How does a small antibody grip a surface that mixes charged side chains, exposed backbone and scattered hydrophobic groups? Covering nonpolar atoms pays, while burying polar ones costs energy unless they find partners. Here the target is an antibiotic biosynthesis monooxygenase from Actinomycetes, and the binder is a 125-residue nanobody. Every structure and binding change below is computed, with no measurement to confirm it.

Target: MHDGSVAIIITQRLNGHDLTGYERMNRRMVELVERQPGYLGRTSGVRADGSELVVIYFADEESLLAWKNLPEHLVAQRLGQERWYAEYEVRIAHVARSYAFTSPDGERSSRKEGSHG

Starting nanobody: QVQLVESGGGVVQPGRSLRLSCAASGSTSSIFDMGWYRQAPGKQRELVASIAIRTGRTNYADSVKGRFTISRDNSKNTMYLQMNSLKPEDTAVYYCYALAYDRYGGSGPIITVYWGQGTQVTVSS

Predicted complex (target, then binder):
């Protein structure tokens, strides 16, 4: 998809405390990241053990660092460690190559393409 | 959308038992965790117990460990909290919650929290 892009790969598990605060802050962070310069997309899922896997793509390391150091995001990271996460792991990866396959879909030629990063 | 309805609250003497139920309805296939919070007068809501839907893994607050047991009936989308050896300190409104993985904004799904209306538990001599 984007050779040379950078991915933040996060595995995280909530500890179950202050879920209302978590939900509010998490929604805010999703809104903020979508507006960051260099943001290319986000994908996520919940694994069988209840932990969340999140991948966020940025155009380059400079864009990723700007997001990581955004004051409001720094507050969210600190609150996560103090209040919400039982554990998490972060990996930073460079996308060396990407390719995609979409099966033939002649019935939906009017399909909207807003979800590709 | 997920709707949660609690039942089973009441007034009991110390040392007695109560069993709370939480029935989930609506778009329940996205729920991956359920549990109970409680809120005593003048205090913040606090986690009491939780259960992971796929694995059955449970978690308990230290104050209730050994006295309360959370369980789930997968066939009925119903979660239970068996509360034994109740103490005056357990007096609170008990809220069922569910964590679901729902769409939010353009980025795809995120964790959403659904709450029940609450059921009062009063433990008094």
């Amino acid at each position: 998809m984007h050779d040379g892009s950078v991915a933040i790969i996060i595995t995280q598990r909530l500890n179950g405390h202050d879920l209302t605060g978590y939900e509010r802050m998490n929604r805010r962070m999703v809104e903020l990241v979508e507006r960051q310069p260099g943001y290319l997309g986000r994908t996520s899922g919940v694994r069988a053990d209840g932990s969340e896997l999140v991948v966020i793509y940025f155009a380059d390391e400079e864009s990723l660092l700007a997001w990581k150091n955004l004051p409001e995001h720094l507050v969210a990271q600190r609150l996560g460690q103090e209040r919400w996460y039982a554990e998490y792991e972060v990996r930073i990866a460079h996308v060396a190559r990407s390719y995609a396959f979409t099966s033939p879909d002649g019935e939906r030629s009017s399909r909207k393409e807003g979800s590709h990063g | 959308q997920v709707q949660l309805v609690e039942s089973g609250g009441g007034v009991v003497q110390p040392g007695r038992s109560l069993r709370l139920s939480c029935a989930a309805s609506g778009s329940t296939s996205s729920i991956f965790d359920m549990g109970w919070y409680r809120q005593a007068p003048g205090k913040q809501r606090e986690l009491v117990a939780s259960i992971a839907i796929r694995t059955g893994r449970t978690n308990y607050a230290d104050s209730v460990k050994g006295r309360f047991t959370i369980s789930r009936d997968n066939s009925k989308n119903t979660m239970y909290l068996q509360m034994n050896s109740l103490k005056p300190e357990d007096t609170a409104v008990y809220y069922c919650y569910a964590l679901a993985y729902d769409r939010y904004g353009g980025s795809g799904p995120i964790i959403t929290v659904y709450w029940g209306q609450g059921t009062q538990v009063t433990v008094s001599s």

Numbering runs sequentially along each chain, not by an antibody scheme. Mutations are in the nanobody, and target residues are marked as such. Each mutant is made from the parent, the best design so far, and replaces it only by improving on it.

Problem. Does L99F bring about stronger predicted binding than the parent's?

Solution. No, it weakens greatly. In CDR3, L99 rests against target L19, and with phenylalanine no reliable binding geometry emerges. The rigid ring may be too large for this hydrophobic contact.

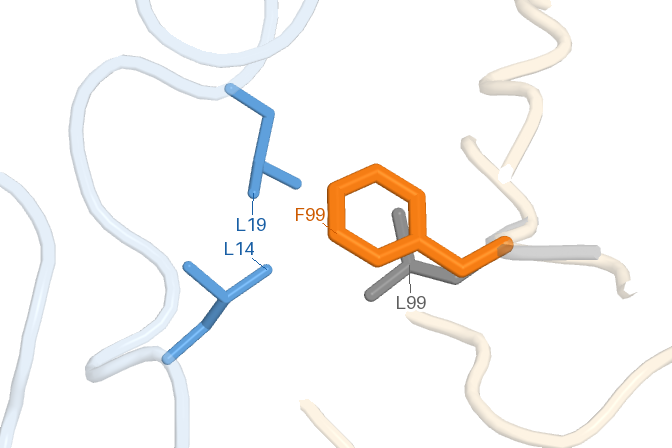
L99F overlaid on the parent's pose near target L14 and L19, with the old side chain gray, the new one orange and target residues blue. Here and below, any dashes link polar atoms that lie close in one sampled model; the description keeps to bonds found in a majority of the models.

Problem. Could you tell me whether G105H loses or gains predicted affinity?

Solution. It loses affinity. CDR3's G105 only grazes target E34. Histidine hydrogen-bonds to that glutamate, but the backbone bond from P109 to target R42 disappears. Replacing the flexible glycine may strain the loop more than the new bond repays.

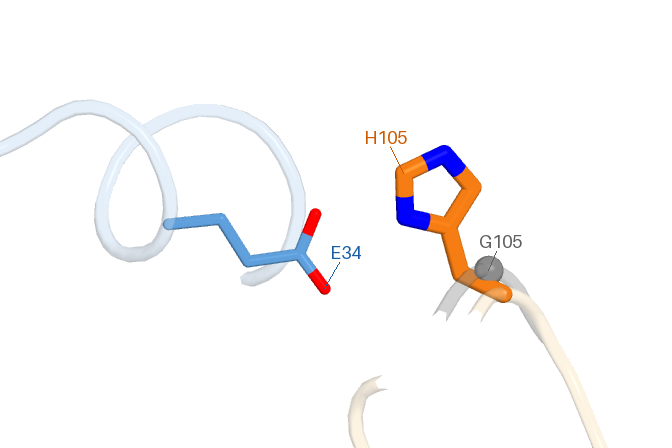
G105H beside target E34.

Problem. Would I regret ordering F32W+Y101M, going by predicted binding?

Solution. Not really; it is about unchanged, though the pose differs. In the parent, CDR1's F32 lies on target V46 and G50, while CDR3's Y101 covers target S44 through V46 and E52, hydrogen-bonding to S44, E52 and the G45 backbone. In the mutant, W32 meets target L79 and M101 meets target V75, so the tie says little about the original contacts.

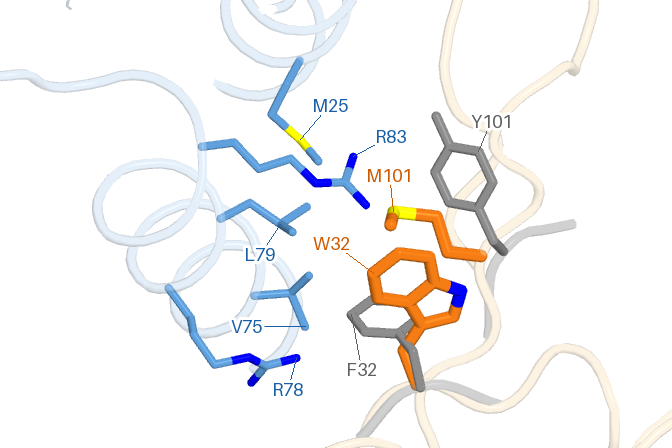
F32W+Y101M near target M25, V75, R78, L79 and R83, with the parent laid onto the new pose.

Problem. True or false: R57F is predicted to bind less tightly than the parent.

Solution. True, by a wide margin. CDR2's R57 sits near target R13, another positive charge. Removing that repulsion sounds helpful, yet the mutant has no dependable pose. The contacts do not explain this, though an aromatic ring may fit poorly here.

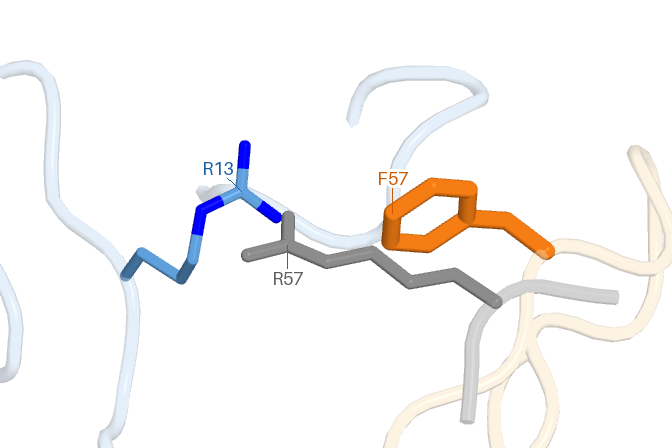
R57F with target R13.

Problem. Does Y101L+G106N strengthen predicted binding?

Solution. Yes, and it becomes the parent. Leucine gives up the tyrosine's hydrogen bonds but still covers target G45 and V46. N106, like the glycine before it, merely brushes target E34, while neighboring S107 gains a backbone bond to target R42. The loop may settle better, but neither mutation can be credited alone.

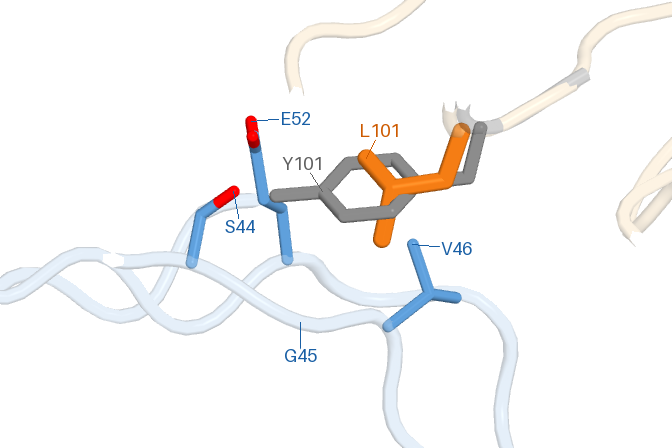
Y101L near target S44, G45, V46 and E52.

Problem. Is I111L expected to lose or gain affinity?

Solution. It loses a great deal. CDR3's I111 nestles against target Y22 and E52, whereas the leucine mutant cannot be placed with confidence. The two side chains are isomers, so shape probably matters: isoleucine branches nearer the backbone and favors an extended chain.

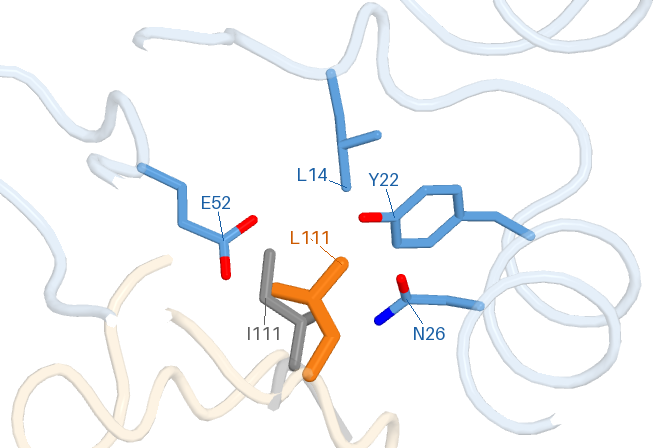
I111L overlaid on the parent's pose near target L14, Y22, N26 and E52.

Problem. Is A52T an order I'd regret, as far as modelled binding goes?

Solution. No, it improves binding and is carried forward. A52 in CDR2 has no persistent contact, while threonine reaches target D49. This small, partly polar side chain plausibly fills a gap beside the acidic residue.

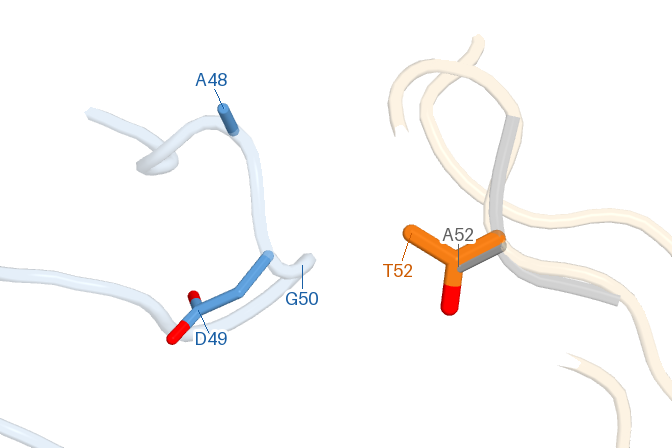
A52T beside target A48, D49 and G50.

Problem. True or false: S107A+T112I binds less tightly than the parent in the prediction.

Solution. True, far less tightly, with no trustworthy pose. Within CDR3, S107 hydrogen-bonds to target E34, and T112 skims target E23 and R27. Both mutations remove a hydroxyl near charged groups, and this mutant alone cannot apportion the loss.

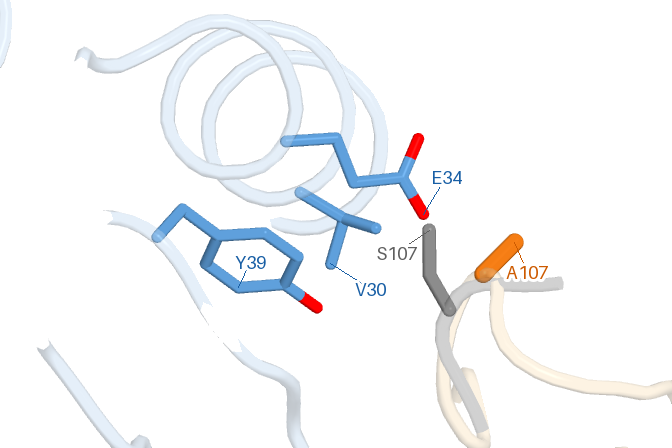
S107A near target V30, E34 and Y39.

Problem. Does R57S+S107A+P109R lead to stronger computed binding?

Solution. Yes, and all three mutations enter the parent. Serine at 57 makes no lasting contact but removes the charge near target R13. A107 trades the serine's side-chain bond for contact with target V30, while its backbone bonds to target E34 and R42. R109 retains proline's backbone bonds to target R42 and S44.

Charge relief and better packing may both contribute. The hydroxyl at 107 is evidently dispensable here, so the previous loss may stem from T112I, unless the new companions compensate for S107A.

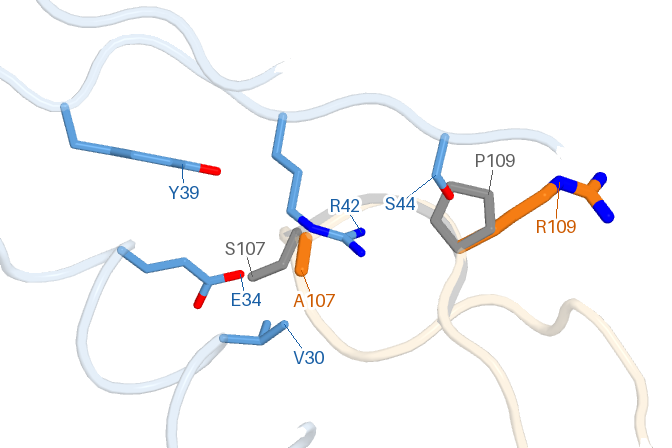
S107A and P109R near target V30, E34, Y39, R42 and S44.

Problem. Please tell me whether R54L is predicted to lose or gain affinity.

Solution. It loses heavily. CDR2's R54 leans on target A48, but leucine finds no stable partner and the pose shifts. Framework Y37 loses its bond to the target L19 backbone, framework L47 leaves target G16, and I111 leaves target Y22. Arginine's reach, or its charge near target D49, may help seat the nanobody.

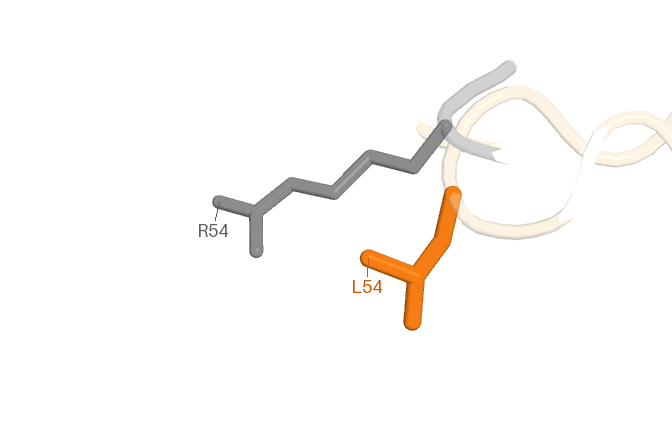
R54L, with the parent laid onto the new pose and no target residue close enough to draw.

Problem. Would the binding prediction make me regret ordering R54Y+L99V?

Solution. Probably; binding gets much worse, and no convincing pose remains. Tyrosine replaces the arginine on target A48, and valine shortens the side chain on target L19. Both positions have already proved sensitive, so either mutation could be responsible.

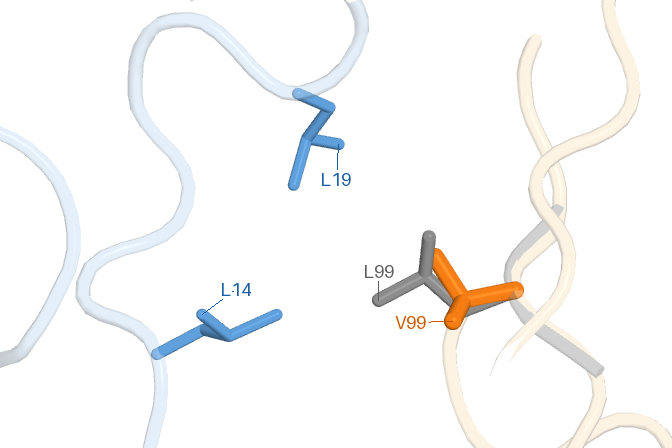
L99V overlaid on the parent's pose near target L14 and L19.

Problem. True or false: L101S+I110W is expected to bind less tightly than the parent.

Solution. True. Serine scarcely reaches target V46, giving up leucine's cover of that strand. Tryptophan extends CDR3's contact at 110 from target R27 to V30 and E31, and T112 gains a bond to target R27. However, Y104 moves from target R27 and E31 to E34, and A107 leaves target V30. The large ring seems to displace its neighbors, though the loss at 101 could matter as much.

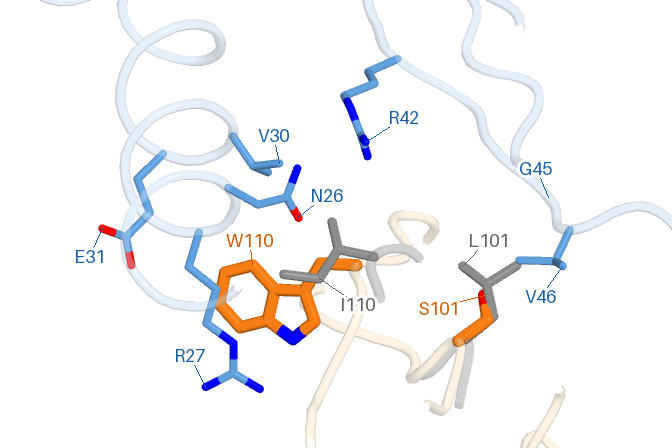
L101S+I110W near target N26, R27, V30, E31, R42, G45 and V46.

Problem. Does L99I+Y104W tighten predicted binding?

Solution. No, it weakens sharply. CDR3's Y104 lies across target R27, V30 and E31, hydrogen-bonding to the last, whereas W104 holds no consistent contact. Residue 99 exchanges target L19 for E72 and V75, and T52 and A107 lose their packing. Disturbing two apparent anchors at once seems to dislodge the nanobody.

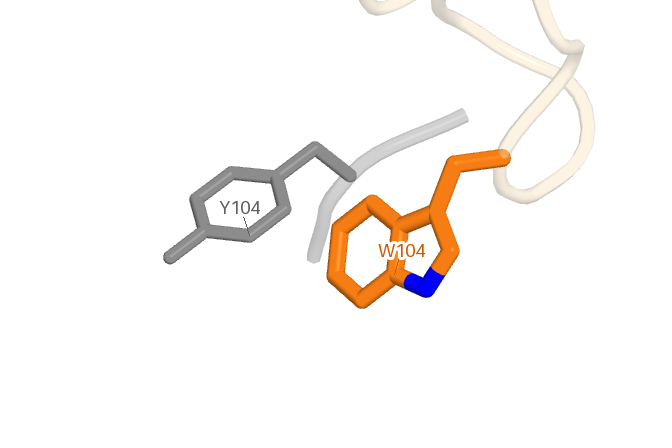
Y104W, with the parent laid onto the new pose and no target residue within drawing range.

Problem. Can you say whether L101M loses or gains computed affinity?

Solution. Neither, so leucine stays. Methionine keeps the contacts with target G45 and V46 and adds S44. Either nonpolar side chain apparently covers this strand well enough.

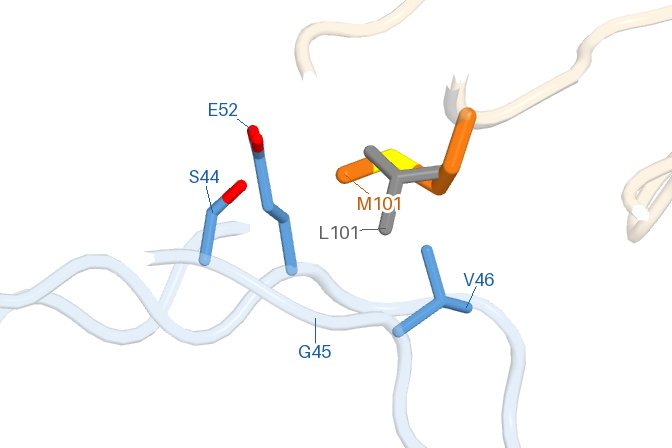
L101M beside target S44, G45, V46 and E52.

Problem. Is R54V+T55N+Y97L a regrettable order, judging by predicted binding?

Solution. Probably; binding gets worse. V54 still touches target A48, as does N55, where threonine only skirted target A48 and D49. In CDR3, L97 keeps tyrosine's contact with target L19. A107 gains packing on target E34, and W115 a bond to target T20. Yet Y37 loses its bonds to the target D18 and L19 backbone, and L47 leaves target G16. That loosened framework grip may outweigh the gains, though no single mutation can be blamed.

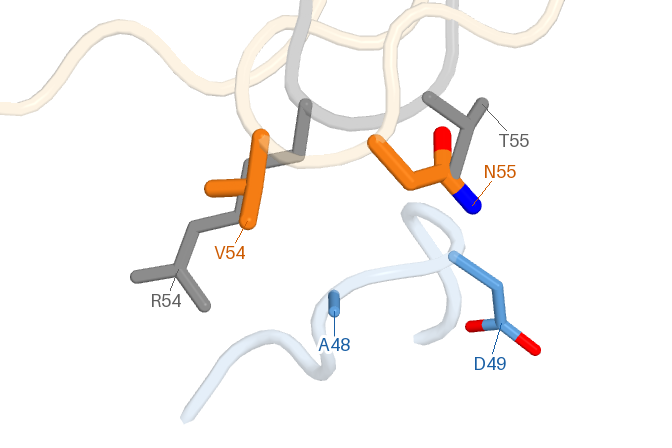
R54V and T55N near target A48 and D49.

The best design carries A52T, R57S, Y101L, G106N, S107A and P109R. It is predicted to bind far better than the starting nanobody, with a confidently modelled interface.

Final nanobody: QVQLVESGGGVVQPGRSLRLSCAASGSTSSIFDMGWYRQAPGKQRELVASITIRTGSTNYADSVKGRFTISRDNSKNTMYLQMNSLKPEDTAVYYCYALALDRYGNAGRIITVYWGQGTQVTVSS

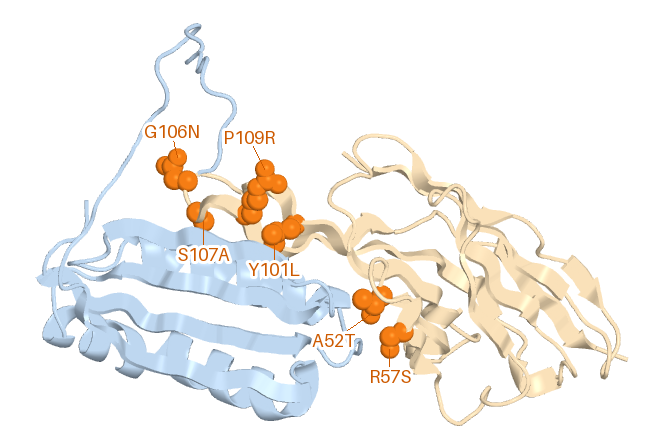
The final complex, with the target pale blue, the nanobody pale orange and the mutated side chains as orange spheres.

The predictions favor a hydrophobic cluster around target L19, made by Y37, Y97, L99 and V113, with Y37 also bonding to the target backbone and L47 covering target G16 and H17. They favor leucine at 99 and isoleucine at 111, where even similar replacements fare badly. Target V46 is covered by F32 and a medium nonpolar residue at 101, either leucine or methionine.

Along the target helix, the preferred design places tyrosine at 104 against R27, V30 and E31, with a small residue at 107. Backbone bonds from 107 and 109 hold target E34, R42 and S44. In CDR2, the predictions favor threonine at 52 and arginine at 54 beside target D49 and A48, and accept serine at 57. They discourage aromatic rings at 57 and 99, histidine at 105, and new contacts bought at the expense of existing backbone hydrogen bonds.